We start with a 116-residue nanobody and its target, a halobacterial output domain-containing protein from Haloferacales. The structures here are computed, and every change in binding is a prediction rather than a measurement.

The target sequence: MKTTQSPGTHSVNAHSENTQVYCFEHEPDAEQTLTVSIARAIAAVTGTEPGSLRPRLYDVLDTEALEQLIRRSREAGSQVKVSFEIADLFITINGNSRILIQMPSTS

The starting nanobody, numbered sequentially along its chain: QVQLQESGGGLVQPGGSLRLSCAASGDISSIRFLGWYRQSPGKQRELVATIFSDDEKFHVYSVKGRFTISRENAKNAWYLQMNSLKPEDTGVYYCHAVLSDSRSSWGQGTQVTVSS

The predicted pose of the binder on its target:
């Protein structure tokens, strides 16, 4: 178990100073897709309505391909990680559908 | 217009529990989703948990399994059940509503202090 925390208005101890880091889990049996979970996680951390997010996930990557990649990784027990940037956020998804969001700290 | 009021904070020993409440008044139907945030002195406010209009819940990893966000539609109230509290959970807790017009509303906050 690792602890990931966003510090105050300036630096964190990690490589990225002035970065808040959030981690979420997408439940494998959830009704919503991983893509929807990622969009909602971004909406939650940015304080915006999910339908109002710009750019959309569809604008920056093939969301169906992402869904298939993570699903097959989980079924096979392999350790896949996907990382990408959207709206100044750095997102990492792993094979257990853990969503890591790094965002700039401002105050 | 939506007004939010938090309550339920207090002083508690490590390992203890608290239940925070957020009561909403005004144009309740405009609330699309609600989140709980916390802020320790000298630190930036951070998200703790979110509940969406379809009752889907998101908790940041550091509180997953210890905190549970919920709502009671009959009372226009949202809750944060906080179990197994640790000193690092100390801070002012705010509820935050995102509205259908993309505006937002914040409560005034409730203090949670976890001290041995």
């Amino acid at each position: 178990m690792k602890t990931t925390q966003s510090p105050g208005t300036h630096s964190v101890n990690a490589h990225s100073e002035n970065t808040q880091v959030y981690c979420f889990e997408h439940e494998p049996d959830a009704e919503q897709t991983l893509t929807v979970s990622i969009a909602r996680a971004i909406a939650a951390v940015t304080g915006t309505e999910p339908g109002s997010l710009r750019p959309r996930l569809y604008d920056v990557l093939d969301t169906e391909a992402l869904e298939q990649l993570i699903r097959r990784s989980r079924e096979a027990g392999s350790q896949v990680k996907v990382s990408f940037e959207i709206a100044d956020l750095f997102i990492t998804i792993n094979g257990n559908s853990r969503i890591l969001i790094q965002m700039p700290s401002t105050s | 217009q939506v007004q939010l009021q938090e309550s339920g904070g207090g002083l508690v020993q490590p390992g203890g529990s608290l239940r925070l409440s957020c009561a909403a008044s005004g144009d309740i139907s405009s609330i699309r989703f609600l989140g709980w945030y916390r802020q320790s002195p000298g630190k930036q406010r951070e998200l703790v948990a979110t509940i969406f209009s379809d009752d889907e819940k998101f908790h940041v990893y550091s509180v997953k399994g210890r905190f549970t966000i919920s709502r009671e539609n009959a009372k226009n109230a949202w809750y944060l059940q906080m179990n197994s509290l640790k000193p690092e959970d100390t801070g002012v807790y705010y509820c935050h509503a995102v509205l259908s017009d993309s505006r937002s509303s914040w409560g005034q906050g409730t203090q949670v202090t976890v001290s041995s």

The binder sits side-on, using much of its framework. Its Arg45, Leu47 and Tyr61 hydrogen-bond through their backbones to a target strand at Gln20, Tyr22 and Cys23. CDR2 lies across a target helix, where binder Phe52 and Phe58 pack against Arg40 and binder Asp54 forms a salt bridge with it. CDR1 and CDR3 meet the stretch around target Glu49. Each trial mutates the best binder so far, which we call the parent sequence.

## Trial 1: Position 102

The mutation p.Ser102Asp is expected to leave binding about as it is. In CDR3, the serine hydrogen-bonds to target Ser52, whereas the aspartate finds no steady partner. That exchange appears to cost little, and we keep the serine.

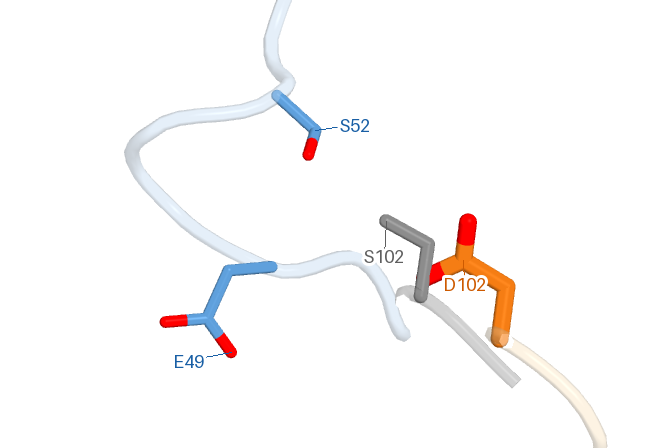
Here is p.Ser102Asp near target Glu49 and Ser52, with the old side chain in gray, the new one in orange and target residues in blue. These views use one predicted model apiece and draw its polar contacts as dashes; the description keeps to bonds found in a majority of the models.

## Trial 2: Position 56

Judged against the parent sequence, the p.Glu56Tyr variant has a firmer predicted hold on the target. The glutamate in CDR2 only rests against target Gln32. Tyrosine keeps that contact, adds a hydrogen bond to Gln32 and also packs against target Arg40. An aromatic ring with a polar tip plausibly suits a spot that offers both an arginine to lie against and an amide to bond with. We carry Tyr56 forward.

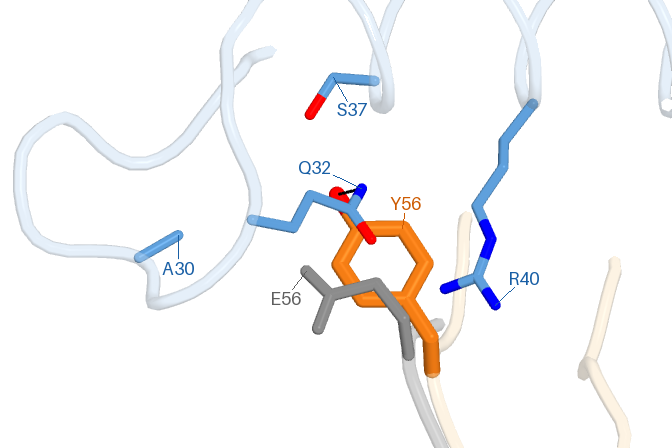
We see p.Glu56Tyr with target Ala30, Gln32, Ser37 and Arg40.

## Trial 3: Position 32

Computationally, the binder carrying p.Arg32Lys binds comparably to the parent sequence. The CDR1 arginine packs against target Glu49 and forms a salt bridge with it, while lysine keeps the charge but only grazes the glutamate. This particular bridge therefore seems dispensable, at least with a positive charge still nearby. Arg32 stays.

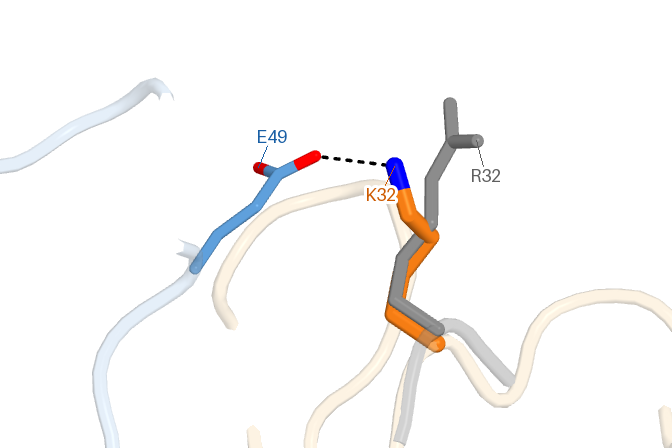
This is p.Arg32Lys beside target Glu49.

## Trial 4: Position 58

We expect p.Phe58Met to improve binding. This CDR2 side chain sits between the target's strand and helix, where phenylalanine touches Phe24, Ser37, Arg40 and Ala41. Methionine keeps all but Ser37. Elsewhere, binder Gln44 picks up a hydrogen bond to target Ser105, and binder Tyr61 packs against target Glu25. A flexible, nonpolar chain may fit this space more easily than a rigid ring, letting the rest of the binder settle. Met58 joins the parent sequence.

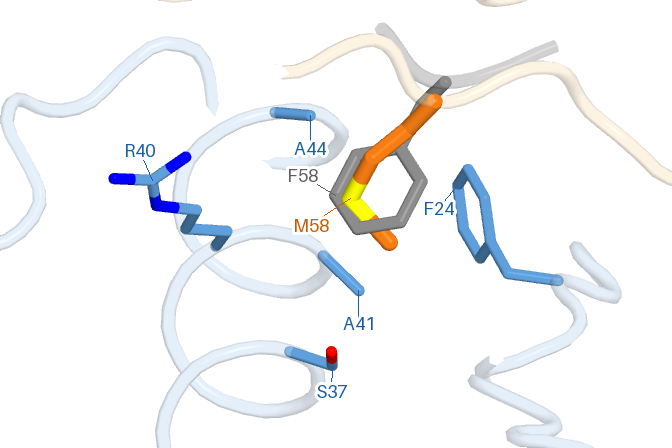
The view shows p.Phe58Met among target Phe24, Ser37, Arg40, Ala41 and Ala44.

## Trial 5: Positions 52, 59 and 100

With p.Phe52Tyr + p.His59Phe + p.Ser100Gly, the predicted hold is far looser than that of the parent sequence. Tyr52 still packs against target Arg40 and even adds a hydrogen bond to its backbone. Before and after, binder position 59 only brushes target Cys23 and Phe24, and position 100 only brushes target Glu49. These contacts do not explain the loss, and we carry none of the mutations forward.

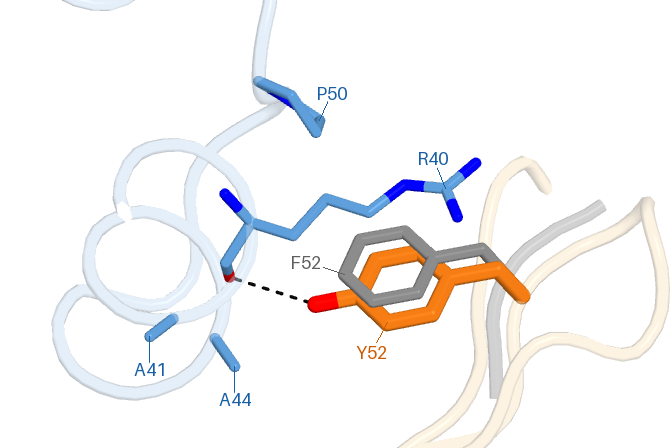
Here p.Phe52Tyr appears with target Arg40, Ala41, Ala44 and Pro50.

## Trial 6: Positions 52, 54 and 98

In the computation, p.Phe52Asp + p.Asp54Gln + p.Val98His compares very unfavorably with the parent sequence, and no reliable binding arrangement emerges. In the parent, Phe52 and Asp54 hold target Arg40 by packing and by charge, while Val98 in CDR3 rests on target Gly47 and Glu49. Disturbing both patches may be too much, although we cannot single out a mutation. The parent sequence stands.

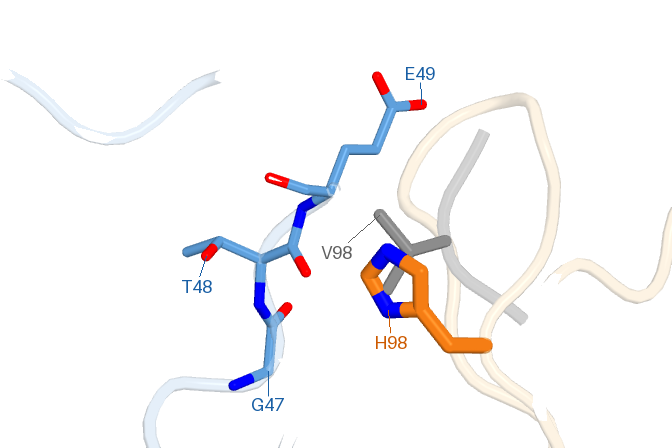
This close-up shows p.Val98His with target Gly47, Thr48 and Glu49.

## Trial 7: Position 100

The mutation p.Ser100Lys is predicted to make no real difference to binding. A lysine near target Glu49 could form a salt bridge, but it makes only the same glancing contact as serine, and binder Phe33 loses its packing against target Pro50. Opposite charges need not pair just because they are close. We keep Ser100.

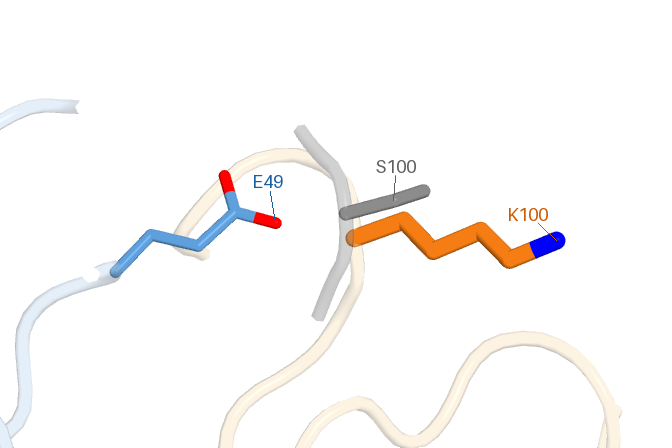
We see p.Ser100Lys next to target Glu49.

## Trial 8: Positions 58, 98 and 102

Set against the parent sequence, the p.Met58Trp + p.Val98Tyr + p.Ser102Gln variant has a much looser computed hold, and its placement is uncertain. Every side chain grows: Met58 from its seat among target Phe24, Arg40 and Ala41, Val98 from against target Gly47 and Glu49, and Ser102 from the edge of the interface. Crowding is a reasonable guess, though no mutation is tested alone. We discard the set.

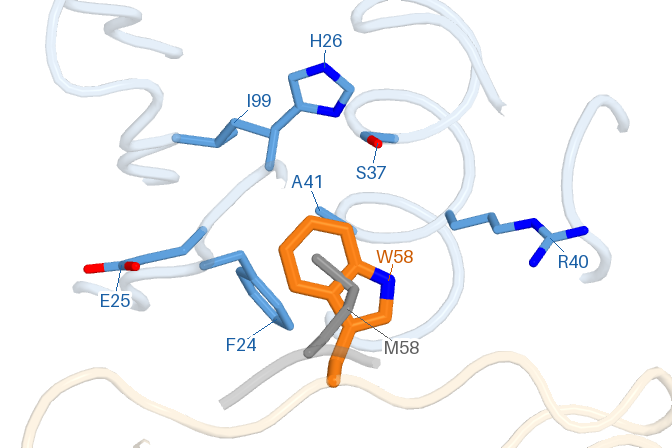
Here p.Met58Trp is drawn with nearby target residues, including Phe24, Ser37, Arg40 and Ala41.

## Trial 9: Position 100

Computationally, the p.Ser100Thr binder performs much like the parent sequence. Threonine adds a methyl group but, like serine, hardly reaches target Glu49. This CDR3 position seems to contribute little through direct contact, and the serine remains.

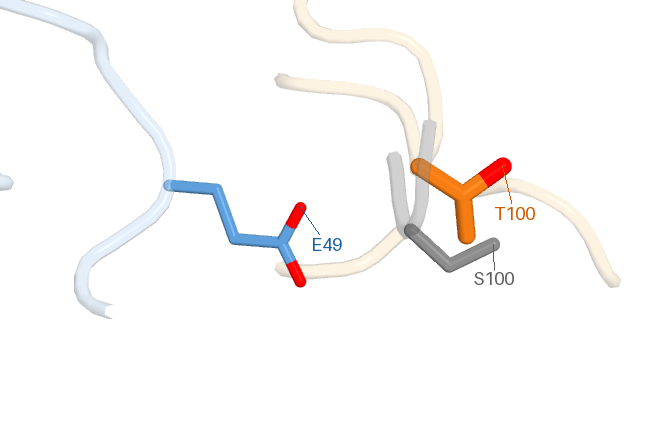
The view shows p.Ser100Thr near target Glu49.

## Trial 10: Positions 54, 56 and 100

The combination p.Asp54Gly + p.Tyr56Leu + p.Ser100Arg is expected to weaken binding greatly, and it yields no dependable model of the complex. Glycine cannot make the aspartate's salt bridge to target Arg40, and leucine cannot make the tyrosine's hydrogen bond to target Gln32. Since position 100 has been tolerant and scarcely contacts the target, the CDR2 mutations are the likelier cause. We stay with the parent sequence.

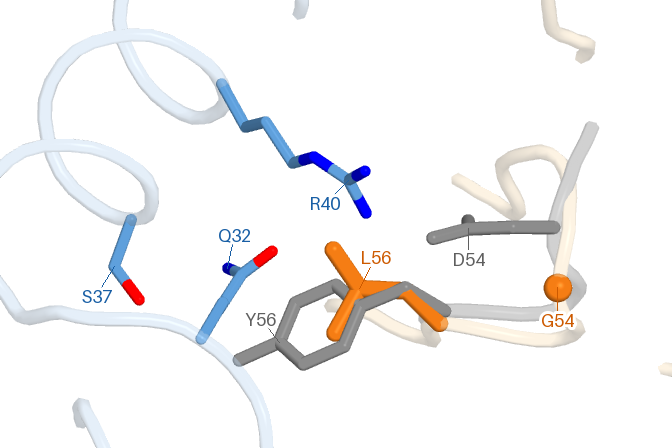
Here p.Tyr56Leu and p.Asp54Gly, laid onto the parent's pose, appear with target Gln32, Ser37 and Arg40.

## Trial 11: Position 33

Judged against the parent sequence, the modelled hold of p.Phe33Tyr is neither firmer nor looser. The CDR1 phenylalanine packs against target Ala43, Thr48 and Pro50. Tyrosine keeps the packing on Thr48 and Pro50 and hydrogen-bonds to the backbones of Ala43 and Thr48. Those bonds may only repay the cost of taking a hydroxyl out of water. Phe33 stays.

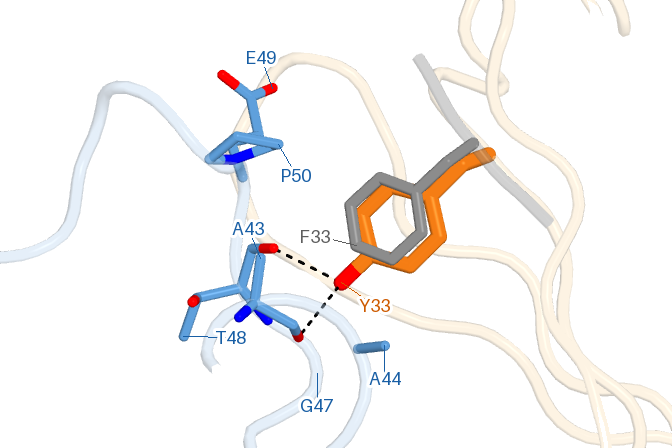
This is p.Phe33Tyr with target Ala43, Ala44 and the stretch from Gly47 to Pro50.

## Trial 12: Position 56

In the computation, the binder with p.Tyr56His is on a par with the parent sequence. Histidine does the same jobs as tyrosine, hydrogen-bonding to target Gln32 and packing against Gln32 and Arg40. Meanwhile, binder Phe33 trades its contact with target Ala43 for one with Gly47. What seems to count at position 56 is a ring that can hydrogen-bond. We retain the tyrosine.

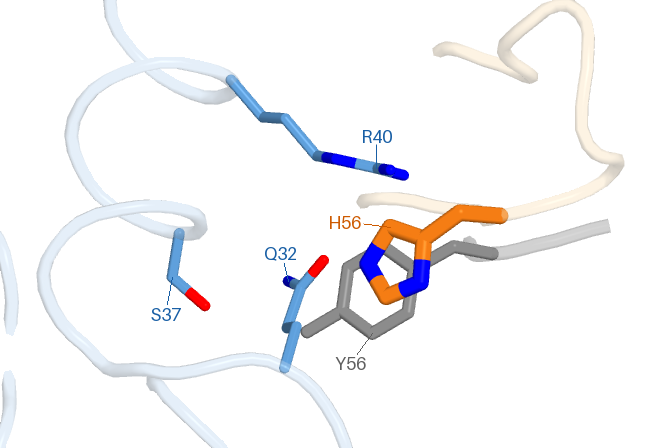
We see p.Tyr56His with target Gln32, Ser37 and Arg40.

## Trial 13: Positions 52, 58 and 59

We expect p.Phe52Tyr + p.Met58Lys + p.His59Trp to weaken binding sharply, and the variant cannot be placed with confidence. Lysine brings a positive charge where methionine packs against target Phe24, Ala41 and the positively charged Arg40, which looks unfavorable. But as in trial 5, we have also added a hydroxyl to the ring beside Arg40 and enlarged the lightly engaged position 59, so the cause remains open. Nothing carries forward.

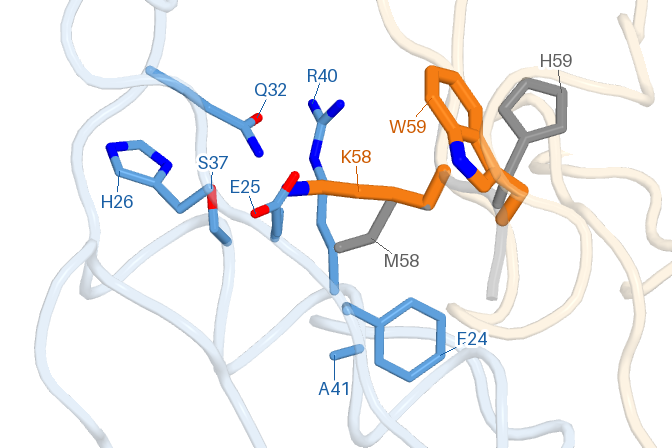
Here p.Met58Lys and p.His59Trp, laid onto the parent's pose, appear with target residues including Phe24, Glu25, Arg40 and Ala41.

## Trial 14: Position 52

Next to the parent sequence, p.Phe52Asp has a looser predicted hold. The aspartate replaces the ring's packing against target Arg40 with a salt bridge. However, binder Arg32 loses its bridge to target Glu49, and binder Phe33 loses its packing against target Ala43 and Thr48. The phenylalanine may help seat neighboring CDR1 in a way that another charge pair cannot. We keep Phe52.

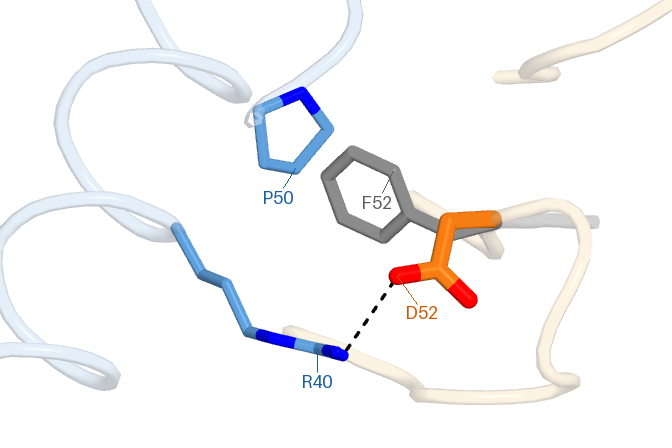
This shows p.Phe52Asp with target Arg40 and Pro50, the parent binder being laid onto the new pose.

## Trial 15: Positions 32, 56 and 58

Computationally, p.Arg32Tyr + p.Tyr56Glu + p.Met58Gln binds far less favorably than the parent sequence. Tyr32 packs against target Glu49 and Pro50 but makes no salt bridge, and binder Phe33 loses Pro50. Glu56 gives up the hydrogen bond to target Gln32 and the packing on Arg40, and sits near the like charge of target Glu31. Gln58 keeps methionine's packing and adds hydrogen bonds to the target backbone at Ser37 and Ala41. Undoing trial 2 probably contributes, but the effects are not separated. The parent sequence stands.

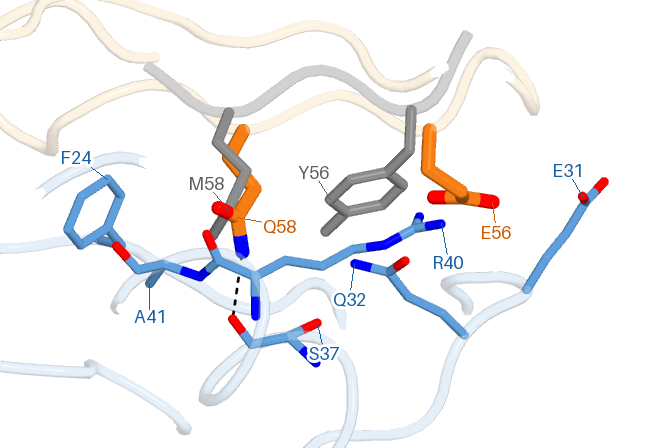
We see p.Met58Gln and p.Tyr56Glu with target Phe24, Glu31, Gln32, Ser37, Arg40 and Ala41.

## Trial 16: Positions 100, 102 and 104

The combination p.Ser100Gly + p.Ser102Asp + p.Ser104Gln is expected to improve binding. These CDR3 serines have at most a faint contact with the target. Now Gln104 hydrogen-bonds to the backbone of target Gly47, and Asp102 to the backbone of target Glu49, despite that residue's like charge. Gly100 makes no steady contact, though it may let the loop bend into place. Asp102 alone made no difference in an earlier parent, so we credit the set and carry all three forward.

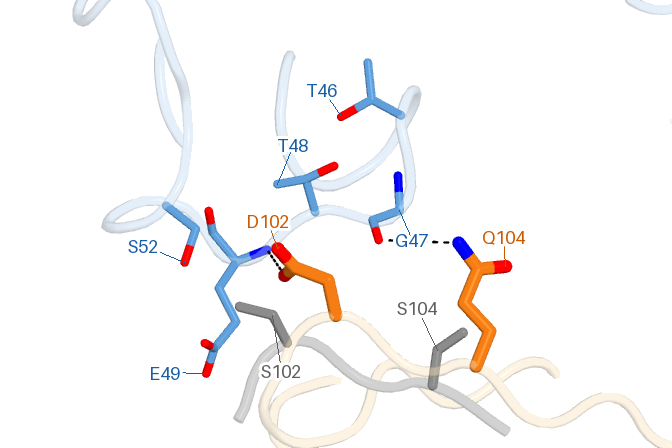
Here p.Ser102Asp and p.Ser104Gln appear with target Thr46, Gly47, Thr48, Glu49 and Ser52.

## Trial 17: Positions 50, 56 and 102

Judged against the parent sequence, p.Thr50Gly + p.Tyr56Glu + p.Asp102Ala has a far looser predicted hold, and the binder shifts on the target. Gly50 loses the threonine's packing on target Ala44, and Ala102 touches target Glu49 without the backbone hydrogen bond. Glu56 leaves target Gln32, bridging to Arg40 and hydrogen-bonding to His26, Glu27 and Ser37. The binder gains backbone bonds along the target strand, but its Arg32 lets go of target Glu49, and its Phe33 of target Thr48. The new contacts apparently do not make up for those lost, so we keep the parent sequence.

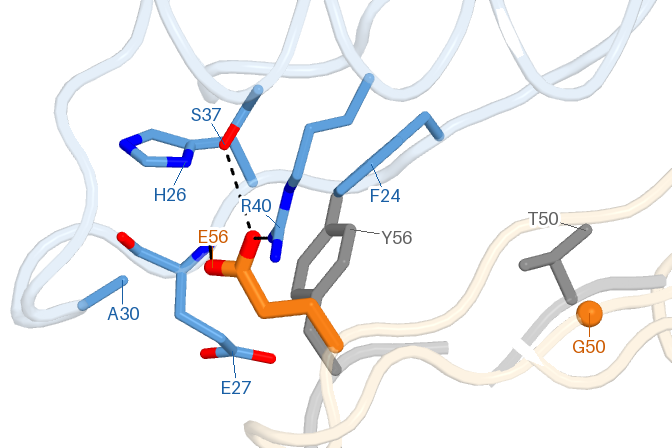
With the parent binder laid onto the new pose, p.Tyr56Glu and p.Thr50Gly appear near target Phe24, His26, Glu27, Ser37 and Arg40.

## Trial 18: Position 54

In the computation, p.Asp54Trp compares very poorly with the parent sequence and finds no convincing place on the target. This single mutation swaps the salt bridge to target Arg40 for a bulky, uncharged ring. Size may play a part, but glutamine and glycine here also came with large predicted losses, in combinations, which points to the missing charge. Asp54 stays.

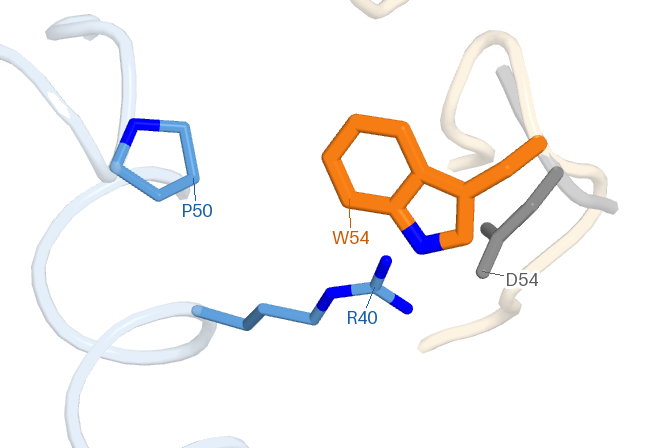
Laid onto the parent's pose, p.Asp54Trp is shown with target Arg40 and Pro50.

## Trial 19: Positions 54, 56 and 102

We expect p.Asp54Ser + p.Tyr56Ala + p.Asp102Tyr to weaken binding severely, and no trustworthy complex results. Serine lacks the charge that pairs with target Arg40, alanine lacks the ring that meets target Gln32 and Arg40, and tyrosine replaces the aspartate bonded to the backbone of target Glu49. We cannot divide the loss among them, though it fits the pattern at position 54. The parent sequence is unchanged.

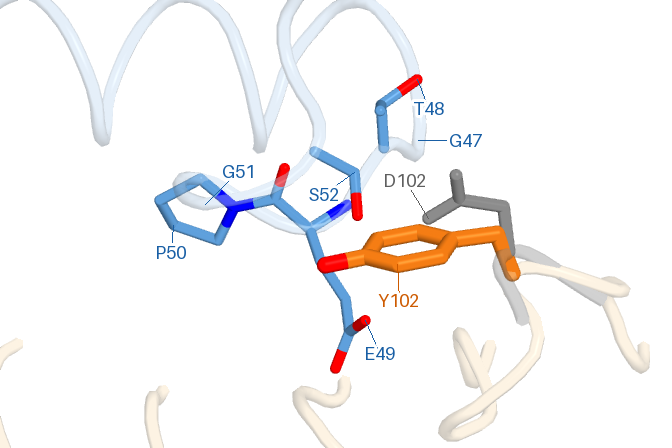
Laid onto the parent's pose, p.Asp102Tyr is shown beside the target stretch from Gly47 to Ser52.

## The resulting design

The best design overall comes from trial 16 and carries p.Glu56Tyr + p.Phe58Met + p.Ser100Gly + p.Ser102Asp + p.Ser104Gln. It is predicted to bind far better than the starting nanobody, with a confidently modelled interface.

Its sequence is: QVQLQESGGGLVQPGGSLRLSCAASGDISSIRFLGWYRQSPGKQRELVATIFSDDYKMHVYSVKGRFTISRENAKNAWYLQMNSLKPEDTGVYYCHAVLGDDRQSWGQGTQVTVSS

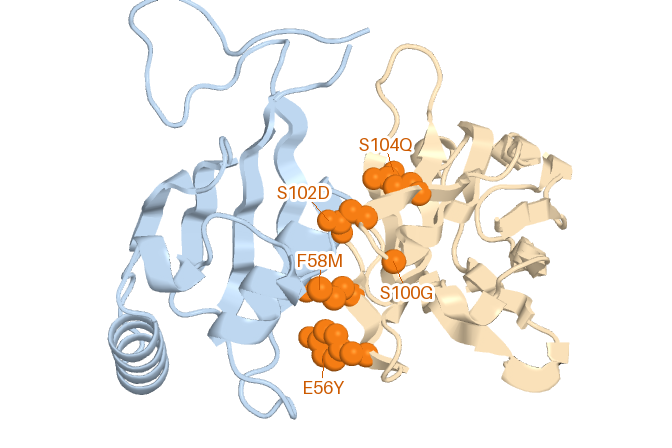
The whole complex shows the target in pale blue and the binder in pale orange, with orange spheres for side chains that differ from the start.

So what does this target want? The predictions favor a binder that surrounds target Arg40 with complementary CDR2 side chains: aspartate at 54 for the salt bridge, phenylalanine at 52 for packing, and tyrosine or histidine at 56, which also bonds to target Gln32. At 58, between target Phe24 and the helix, they prefer flexible methionine to phenylalanine.

Around target Gly47 to Glu49, they favor CDR3 with Gly100, Asp102 and Gln104 together, the latter two bonding to the target backbone. CDR1 allows some choice, accepting arginine or lysine at 32 and phenylalanine or tyrosine at 33. The framework contacts, including Leu47 and Tyr61 along the target strand and Lys64 against target Glu25 and Glu27, remain in the final model, but no mutation tests them.

The predictions argue against removing the charge at 54, trading the ring at 52 for aspartate, or returning to glutamate at 56. Tryptophan, lysine and glutamine at 58 appear only in poorly performing combinations, so they are suspect without being individually ruled out. And an extra hydrogen bond or salt bridge is no guarantee of better predicted binding, particularly when existing packing is lost along the way.